Interviewer: The target is a Rieske domain-containing protein from Alphaproteobacteria: MSEHKLCSIHEIEDEDSKEFFVTRGESDQSILVVKKDGQLSVFINNCPHLGIPMNLEPDRFLDMEKNFIMCSTHGALFKIEDGECVYGPCLGKKLAPVPYEIRGEELFVPKDL

The starting design is a 70-residue minibinder: SEEERQAEIAFLERILARIARRRERRIEEAIREYAPDDDEERQEIRRGKKFAFYERRKRAIQRAIERLRQ

The two are predicted to dock like this:
Amino acid sequence: MSEHKLCSIHEIEDEDSKEFFVTRGESDQSILVVKKDGQLSVFINNCPHLGIPMNLEPDRFLDMEKNFIMCSTHGALFKIEDGECVYGPCLGKKLAPVPYEIRGEELFVPKDL
Amino acid sequence: SEEERQAEIAFLERILARIARRRERRIEEAIREYAPDDDEERQEIRRGKKFAFYERRKRAIQRAIERLRQ
Repeated sequence: MSEHKLCSIHEIEDEDSKEFFVTRGESDQSILVVKKDGQLSVFINNCPHLGIPMNLEPDRFLDMEKNFIMCSTHGALFKIEDGECVYGPCLGKKLAPVPYEIRGEELFVPKDL
Repeated sequence: SEEERQAEIAFLERILARIARRRERRIEEAIREYAPDDDEERQEIRRGKKFAFYERRKRAIQRAIERLRQ
């Protein structure tokens, strides 16, 4: 069991986000990656409210001001650094983080979540 | 409550309609950029893998509606 390379860290610009898919058992799991202030955050793309992926457009996970991760269905907002909900129907809940490692300029996650 | 559940279902059905409209807009933009000469080329663009995102989101919303109806 080894790690899976997702991308070069340069494929994600500061204040930007991307969606990726990784194996989870016999299916694929959507995950999101956000870069802010040069720091990467990685979470399961699953809004805790209804269990729906958070984005209605490809790769779009941030609010207009790029301060929060946003679920586009009901507007829930989550802290970029730890996934804690700060507004909306998910108060008291948080996004599930994905462990990751940066080797050189490459981002890696577990091959099977 | 039953009323809140039915309101959520109705809302999610509107989200499905929005996803469908966005998919059609993106396909139309791609057709304009590629400028295909016939219907077969247009259908190939329409079937392009880059639009599979919208199908996946449609299915996710449909599953949430199904769970709410149970």

Where do they meet?

Designer: Mostly along target loops, where hydrophobic L50, I52, P53, L56 and P58 lie among polar N55, E57, T73 and H74. Target E19 and F21 join from a strand. The binder faces them with helices 1 and 3. All structures and binding changes here are computed predictions, not laboratory measurements.

Interviewer: Binder Y54, in helix 3, hydrogen-bonds to target E57. Is Y54V positive, negative or null for affinity?

Designer: Strongly negative, the prediction says, and the binder has no reliable placement. Valine probably lacks the reach of an aromatic ring. The starting design remains the parent sequence, the best so far, on which the next replacement is made.

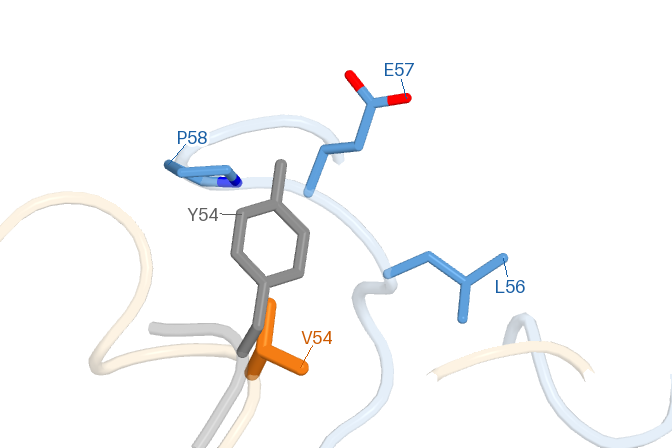
Y54V near target L56, E57 and P58, with the old side chain gray, the new one orange and target residues blue. These views use one predicted model apiece and draw its polar contacts as dashes; only those that persist from model to model count as bonds in the text.

Interviewer: Binder E8, in helix 1, rests against target L50 and hydrogen-bonds to H74. Does E8L hurt binding?

Designer: Yes, it hurts predicted binding. Leucine still meets target L50 but cannot bond to H74, which may explain the cost. Nearby, binder I15 shifts from target L56 to T73, while binder F11 picks up target L50 and binder R22 target L56.

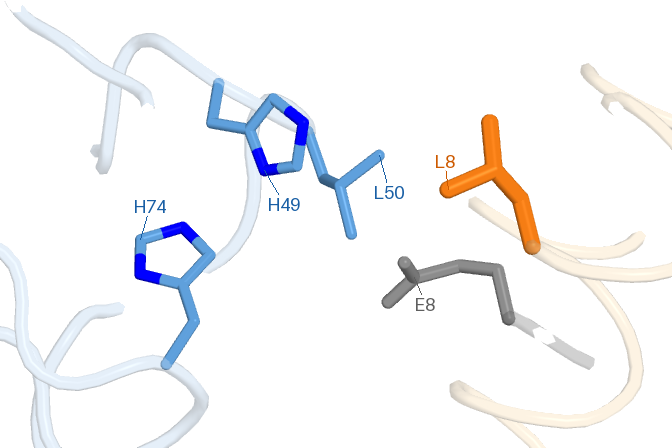
E8L beside target H49, L50 and H74.

Interviewer: Binder R67, late in helix 3, hydrogen-bonds to the backbone of target L50. Is R67N deleterious?

Designer: No, it is predicted to be neutral. The shorter asparagine makes no lasting contact, and binder R56 leaves target F21, so both interactions seem dispensable here. With nothing gained, the parent sequence keeps R67.

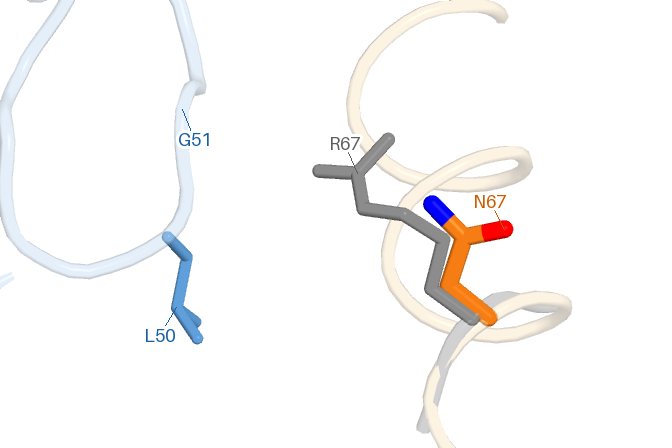
R67N beside target L50 and G51.

Interviewer: Binder F11, in helix 1, lies against target T73 and H74. Explain what F11H does to binding.

Designer: It enhances predicted binding and joins the parent sequence. Histidine keeps a ring against target H74 and hydrogen-bonds to the backbone of T73, although binder R56 loses its packing with target F21. This polar patch probably suits a ring that can also form a hydrogen bond.

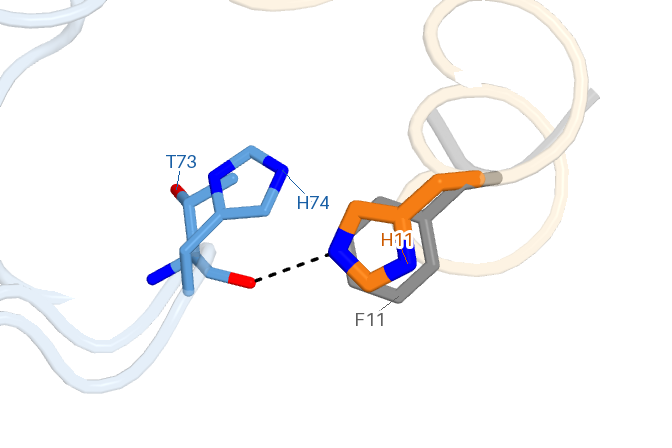
F11H with target T73 and H74.

Interviewer: Binder R18, in helix 1, only grazes target L56 and S72. How would you rate R18W for affinity?

Designer: Null, by the prediction, so it is not kept. Tryptophan settles against target L56 and E57, but binder I19 loses its contact with L56. One contact may simply substitute for another.

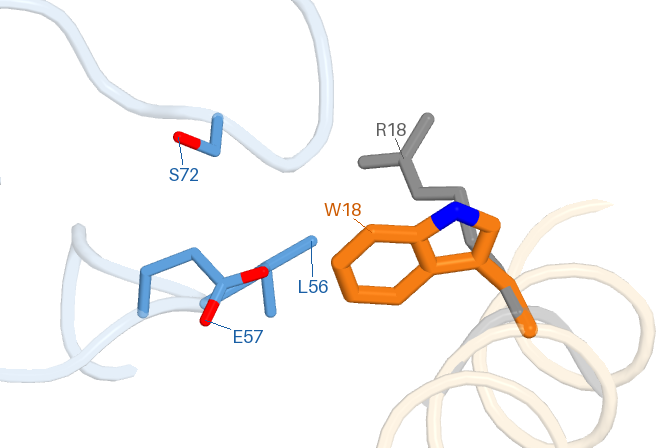
R18W near target L56, E57 and S72.

Interviewer: Binder R57, in helix 3, forms a salt bridge with target E19, lies against P53 and N55, and hydrogen-bonds to the side chain and backbone of N55. Does R57F hurt binding?

Designer: Yes, predicted binding suffers badly, and no dependable complex emerges. Phenylalanine has neither a charge nor hydrogen-bond donors, so it presumably cannot sustain that polar network.

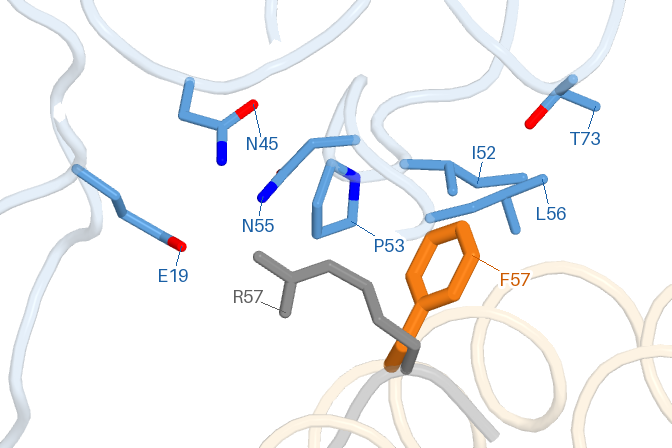
R57F among target residues including E19, P53 and N55.

Interviewer: Take E8H+F53I+R57M+A64K. Binder E8 meets target L50 and H74, and binder R57 links target E19 and N55. Also in helix 3, F53 covers target N55 through P58, and A64 touches target I52. Is this deleterious?

Designer: Yes, severely so in the prediction, with no trustworthy placement. Methionine's inability to replace arginine's polar bonds is a plausible cause, but the replacements cannot be judged separately.

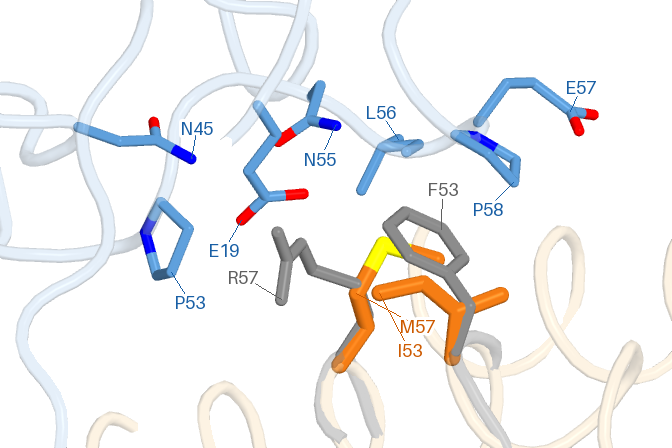
R57M+F53I laid onto the parent's pose, near target E19, P53 and N55 through P58.

Interviewer: Next is R22K+Y54S+R57H+A64V. Binder R22, in helix 1, packs and pairs charges with target E57, which binder Y54 also bonds to. Binder R57 links target E19 and N55, and binder A64 meets target I52. What happens to binding?

Designer: It is predicted to be greatly impaired. Lysine preserves the salt bridge to target E57, but serine makes no stable contact, and valine only brushes target L50 and I52. Histidine rests on target P53 and N55 without arginine's salt bridge or hydrogen bonds. The losses at binder positions 54 and 57 are the likeliest causes.

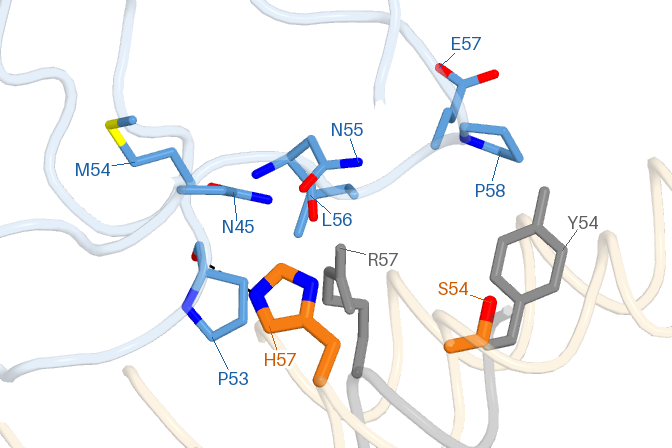
R57H+Y54S near target P53, N55, E57 and P58.

Interviewer: Binder R18 skims target L56 and S72, and binder A64 touches target I52. Target E57 takes a salt bridge from binder R26, in helix 1, and a hydrogen bond from binder Y54. Rate R18L+R26Y+Y54N+A64Y for affinity.

Designer: Strongly negative, as computed, and the binder's position becomes uncertain. Removing partners of target E57 could be responsible, as could the added bulk at binder position 64.

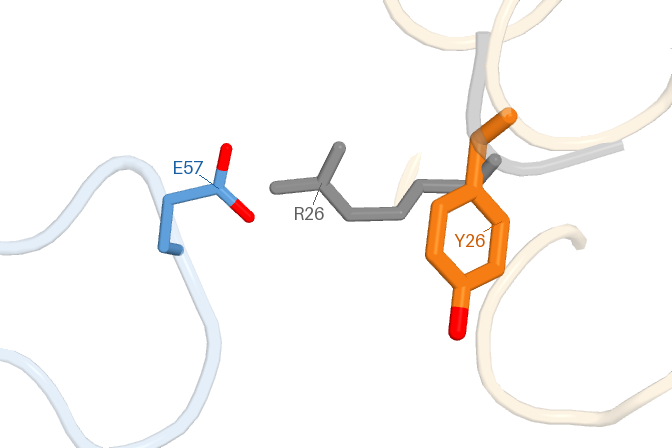
R26Y laid onto the parent's pose, beside target E57.

Interviewer: Does A64F alone, where the binder's alanine meets target I52, hurt binding?

Designer: Yes, modelled binding falls sharply. Phenylalanine reaches target L50 and I52, but binder I61 loses target I52, and binder R67 loses its bond to the target backbone. The ring probably wedges this end of helix 3 away. A larger side chain can touch more of the target while spoiling its neighbours' fit.

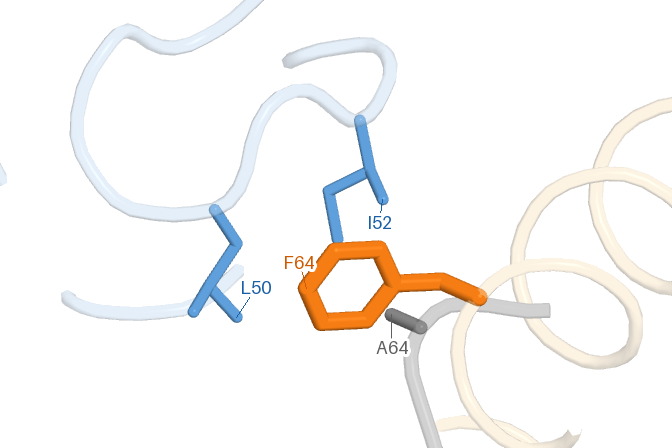
A64F with target L50 and I52.

Interviewer: Consider E8S+R18L+F53K+R56V. Binder E8 meets target L50 and H74, and binder F53 covers target N55 through P58. Binder R18 hardly reaches target L56 and S72, and R56, in helix 3, just grazes target F21. Is this design deleterious?

Designer: Yes, it is predicted to be highly deleterious, with no convincing docked arrangement. I suspect the exchange of a broad aromatic surface for a charged lysine, perhaps compounded by serine being too short to reach target H74.

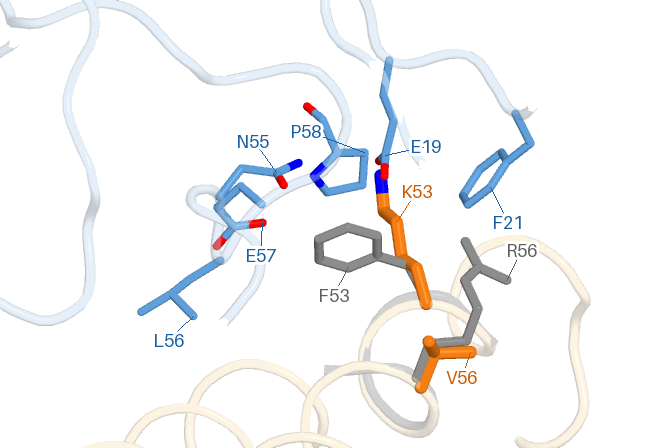
F53K+R56V laid onto the parent's pose, near target E19, F21 and N55 through P58.

Interviewer: E2D+E8L+R18E+F53Y changes those same contacts of binder E8, R18 and F53, plus E2, which sits in helix 1 without a steady partner. What does it do to binding?

Designer: It greatly impairs predicted binding and leaves the placement unresolved. E8L is already unfavorable alone, so I cannot pin this on tyrosine's extra hydroxyl. A glutamate at binder position 18 might also repel target E57.

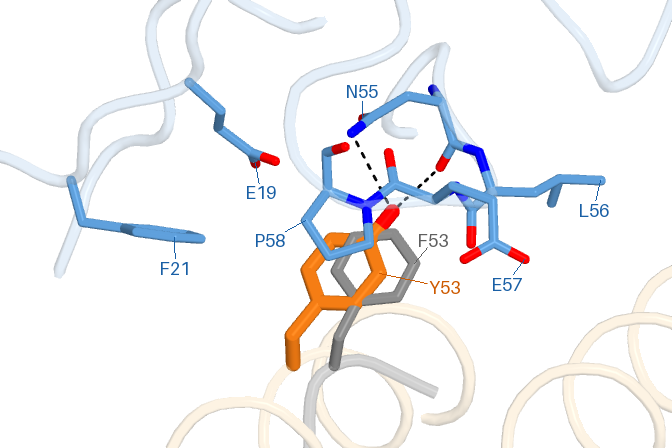
F53Y near target E19, F21 and N55 through P58.

Interviewer: Binder I19, in helix 1, touches target L56, and binder Y54 bonds to target E57. Binder R25, in helix 1, and D37, in a loop, have no regular target contact. Rate I19L+R25E+D37N+Y54W for affinity.

Designer: Positive, according to the prediction, and all four enter the parent sequence alongside H11. Tryptophan trades the hydrogen bond for packing against target E57 and P58, leucine keeps target L56, and binder R56 regains target F21. Binder E25 and N37 stay out of the interface. The broader ring is an appealing explanation, but its contribution is not isolated.

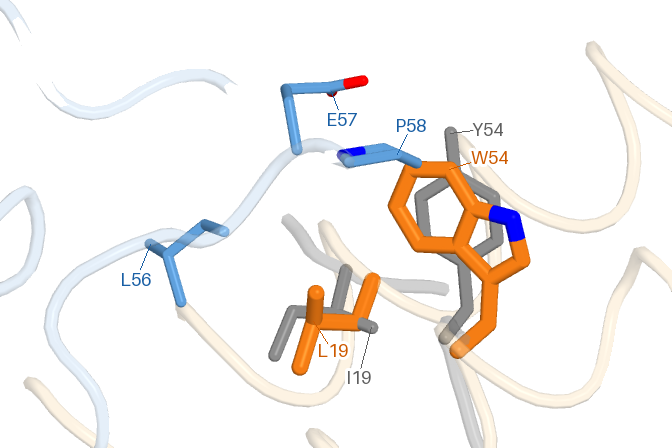
Y54W+I19L with target L56, E57 and P58.

Interviewer: Now E8S+R22N+F53W+I61R. Binder E8 still meets target L50 and H74, and binder R22 pairs with target E57. In helix 3, F53 covers target N55 through P58, and I61 touches target I52. Does this hurt binding?

Designer: Yes, heavily in the prediction, and no reliable complex forms. The design shortens polar side chains, enlarges a ring that may already fit closely, and puts a charge against hydrophobic target I52. Any of these could contribute.

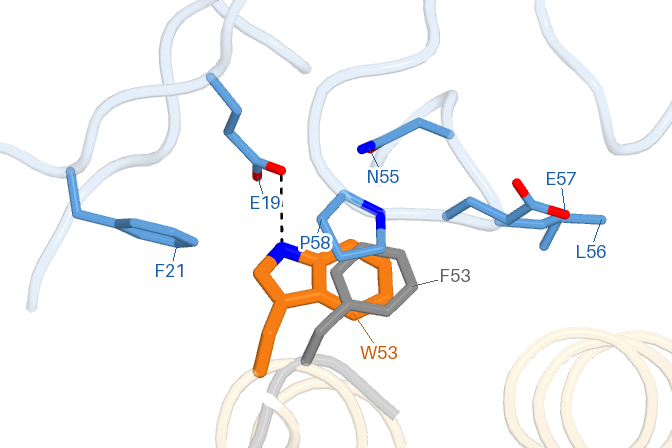
F53W near target E19, F21 and N55 through P58.

Interviewer: Binder L12, in helix 1, rests on target L50, whose backbone bonds to binder R67. Binder R22 and F53 hold the target loop around E57. Is L12K+R22K+F53I+R67N deleterious?

Designer: Yes, computed binding is far poorer, with no clear placement. R67N is neutral alone in an earlier parent, and K22 can keep its salt bridge. Suspicion therefore falls on the charge beside target L50 and the missing ring at binder position 53.

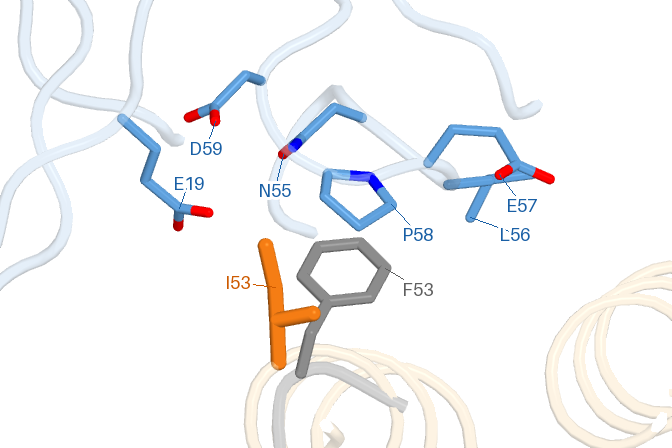
F53I laid onto the parent's pose, near target E19 and N55 through D59.

Interviewer: Binder R57 still pairs with target E19, rests on P53 and hydrogen-bonds to N55. Explain what R57K does to binding.

Designer: It impairs predicted binding severely. Lysine touches target I52 and bonds to S72 and the backbones of P53 and N55, but the E19 salt bridge is gone. Binder I15 and I61 also lose target L56 and I52, respectively. Positive charge alone seems insufficient: arginine's length and flat, branched tip probably let it hold target E19 and N55 together.

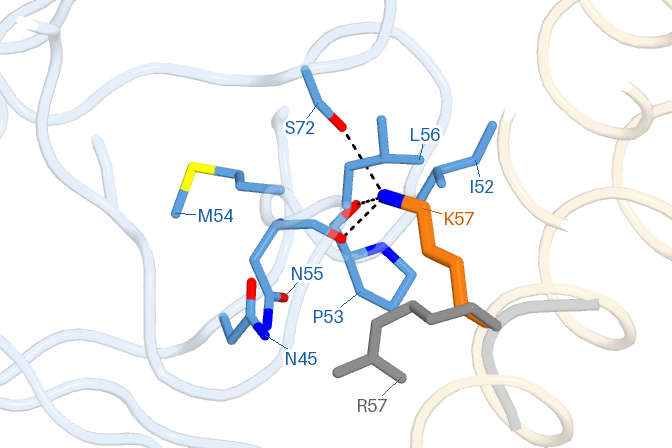
R57K among target residues including I52, P53, N55 and S72.

Interviewer: Binder W54 lies against target E57 and P58, and binder R18 grazes target L56 and S72. Binder E2 and E55, the latter in helix 3, lack steady contacts. Is E2D+R18W+W54Y+E55D positive, negative or null for affinity?

Designer: Null, as modelled, so the parent sequence stands. Tyrosine restores the hydrogen bond to target E57, binder W18 lies on target L56 and E57, and neither aspartate engages. Either aromatic seems workable at binder position 54, though W18 could be masking a difference.

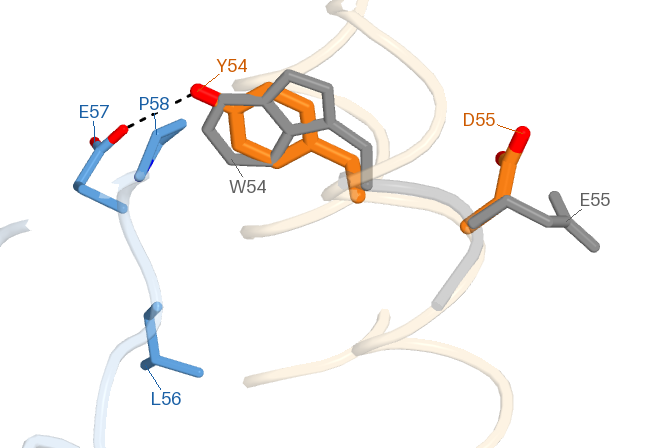
W54Y+E55D near target L56, E57 and P58.

Interviewer: In helix 1, binder L19 touches target L56 and R22 pairs with target E57. In helix 3, R56 meets target F21 and A60 sits against target P53. Does L19K+R22Y+R56M+A60I hurt binding?

Designer: Yes, a large loss is predicted, and the binder finds no dependable position. Lysine beside a target leucine, a forfeited salt bridge and crowding at target P53 are all plausible reasons, which this design cannot separate.

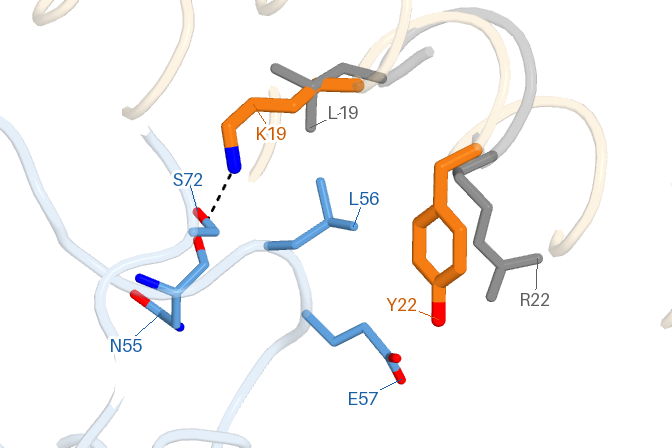
L19K+R22Y near target N55, L56, E57 and S72.

Interviewer: Which design is best overall?

Designer: The one carrying F11H+I19L+R25E+D37N+Y54W. It is predicted to bind far better than the start, with a confidently modelled interface. Its sequence is: SEEERQAEIAHLERILARLARRREERIEEAIREYAPNDDEERQEIRRGKKFAFWERRKRAIQRAIERLRQ

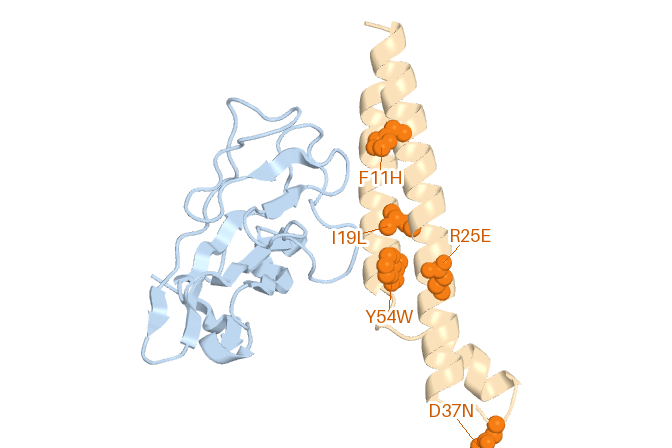
The final complex, with the target pale blue, the binder pale orange and side chains that differ from the start as orange spheres.

Interviewer: What does this target want from a binder?

Designer: On helix 3, the predictions favor arginine at 57 to link target E19 and N55, and tryptophan or tyrosine at 54 beside target E57. They favor small alanine at 64, against target I52. Binder F53, A60 and I61 also look worth keeping for hydrophobic packing, though they are only ever replaced in combinations.

On helix 1, they favor glutamate at 8 and histidine at 11, hydrogen-bonding to target H74 and the T73 backbone. The best design also sets aliphatic side chains at 12, 15 and 19 against target L50 and L56, and arginines at 22 and 26 beside target E57, with less direct evidence for each.

The clearest things to avoid in the binder are replacing R57, even with lysine, a small side chain at 54, and a bulky ring at 64. New contacts seem to be worth little when they displace existing ones.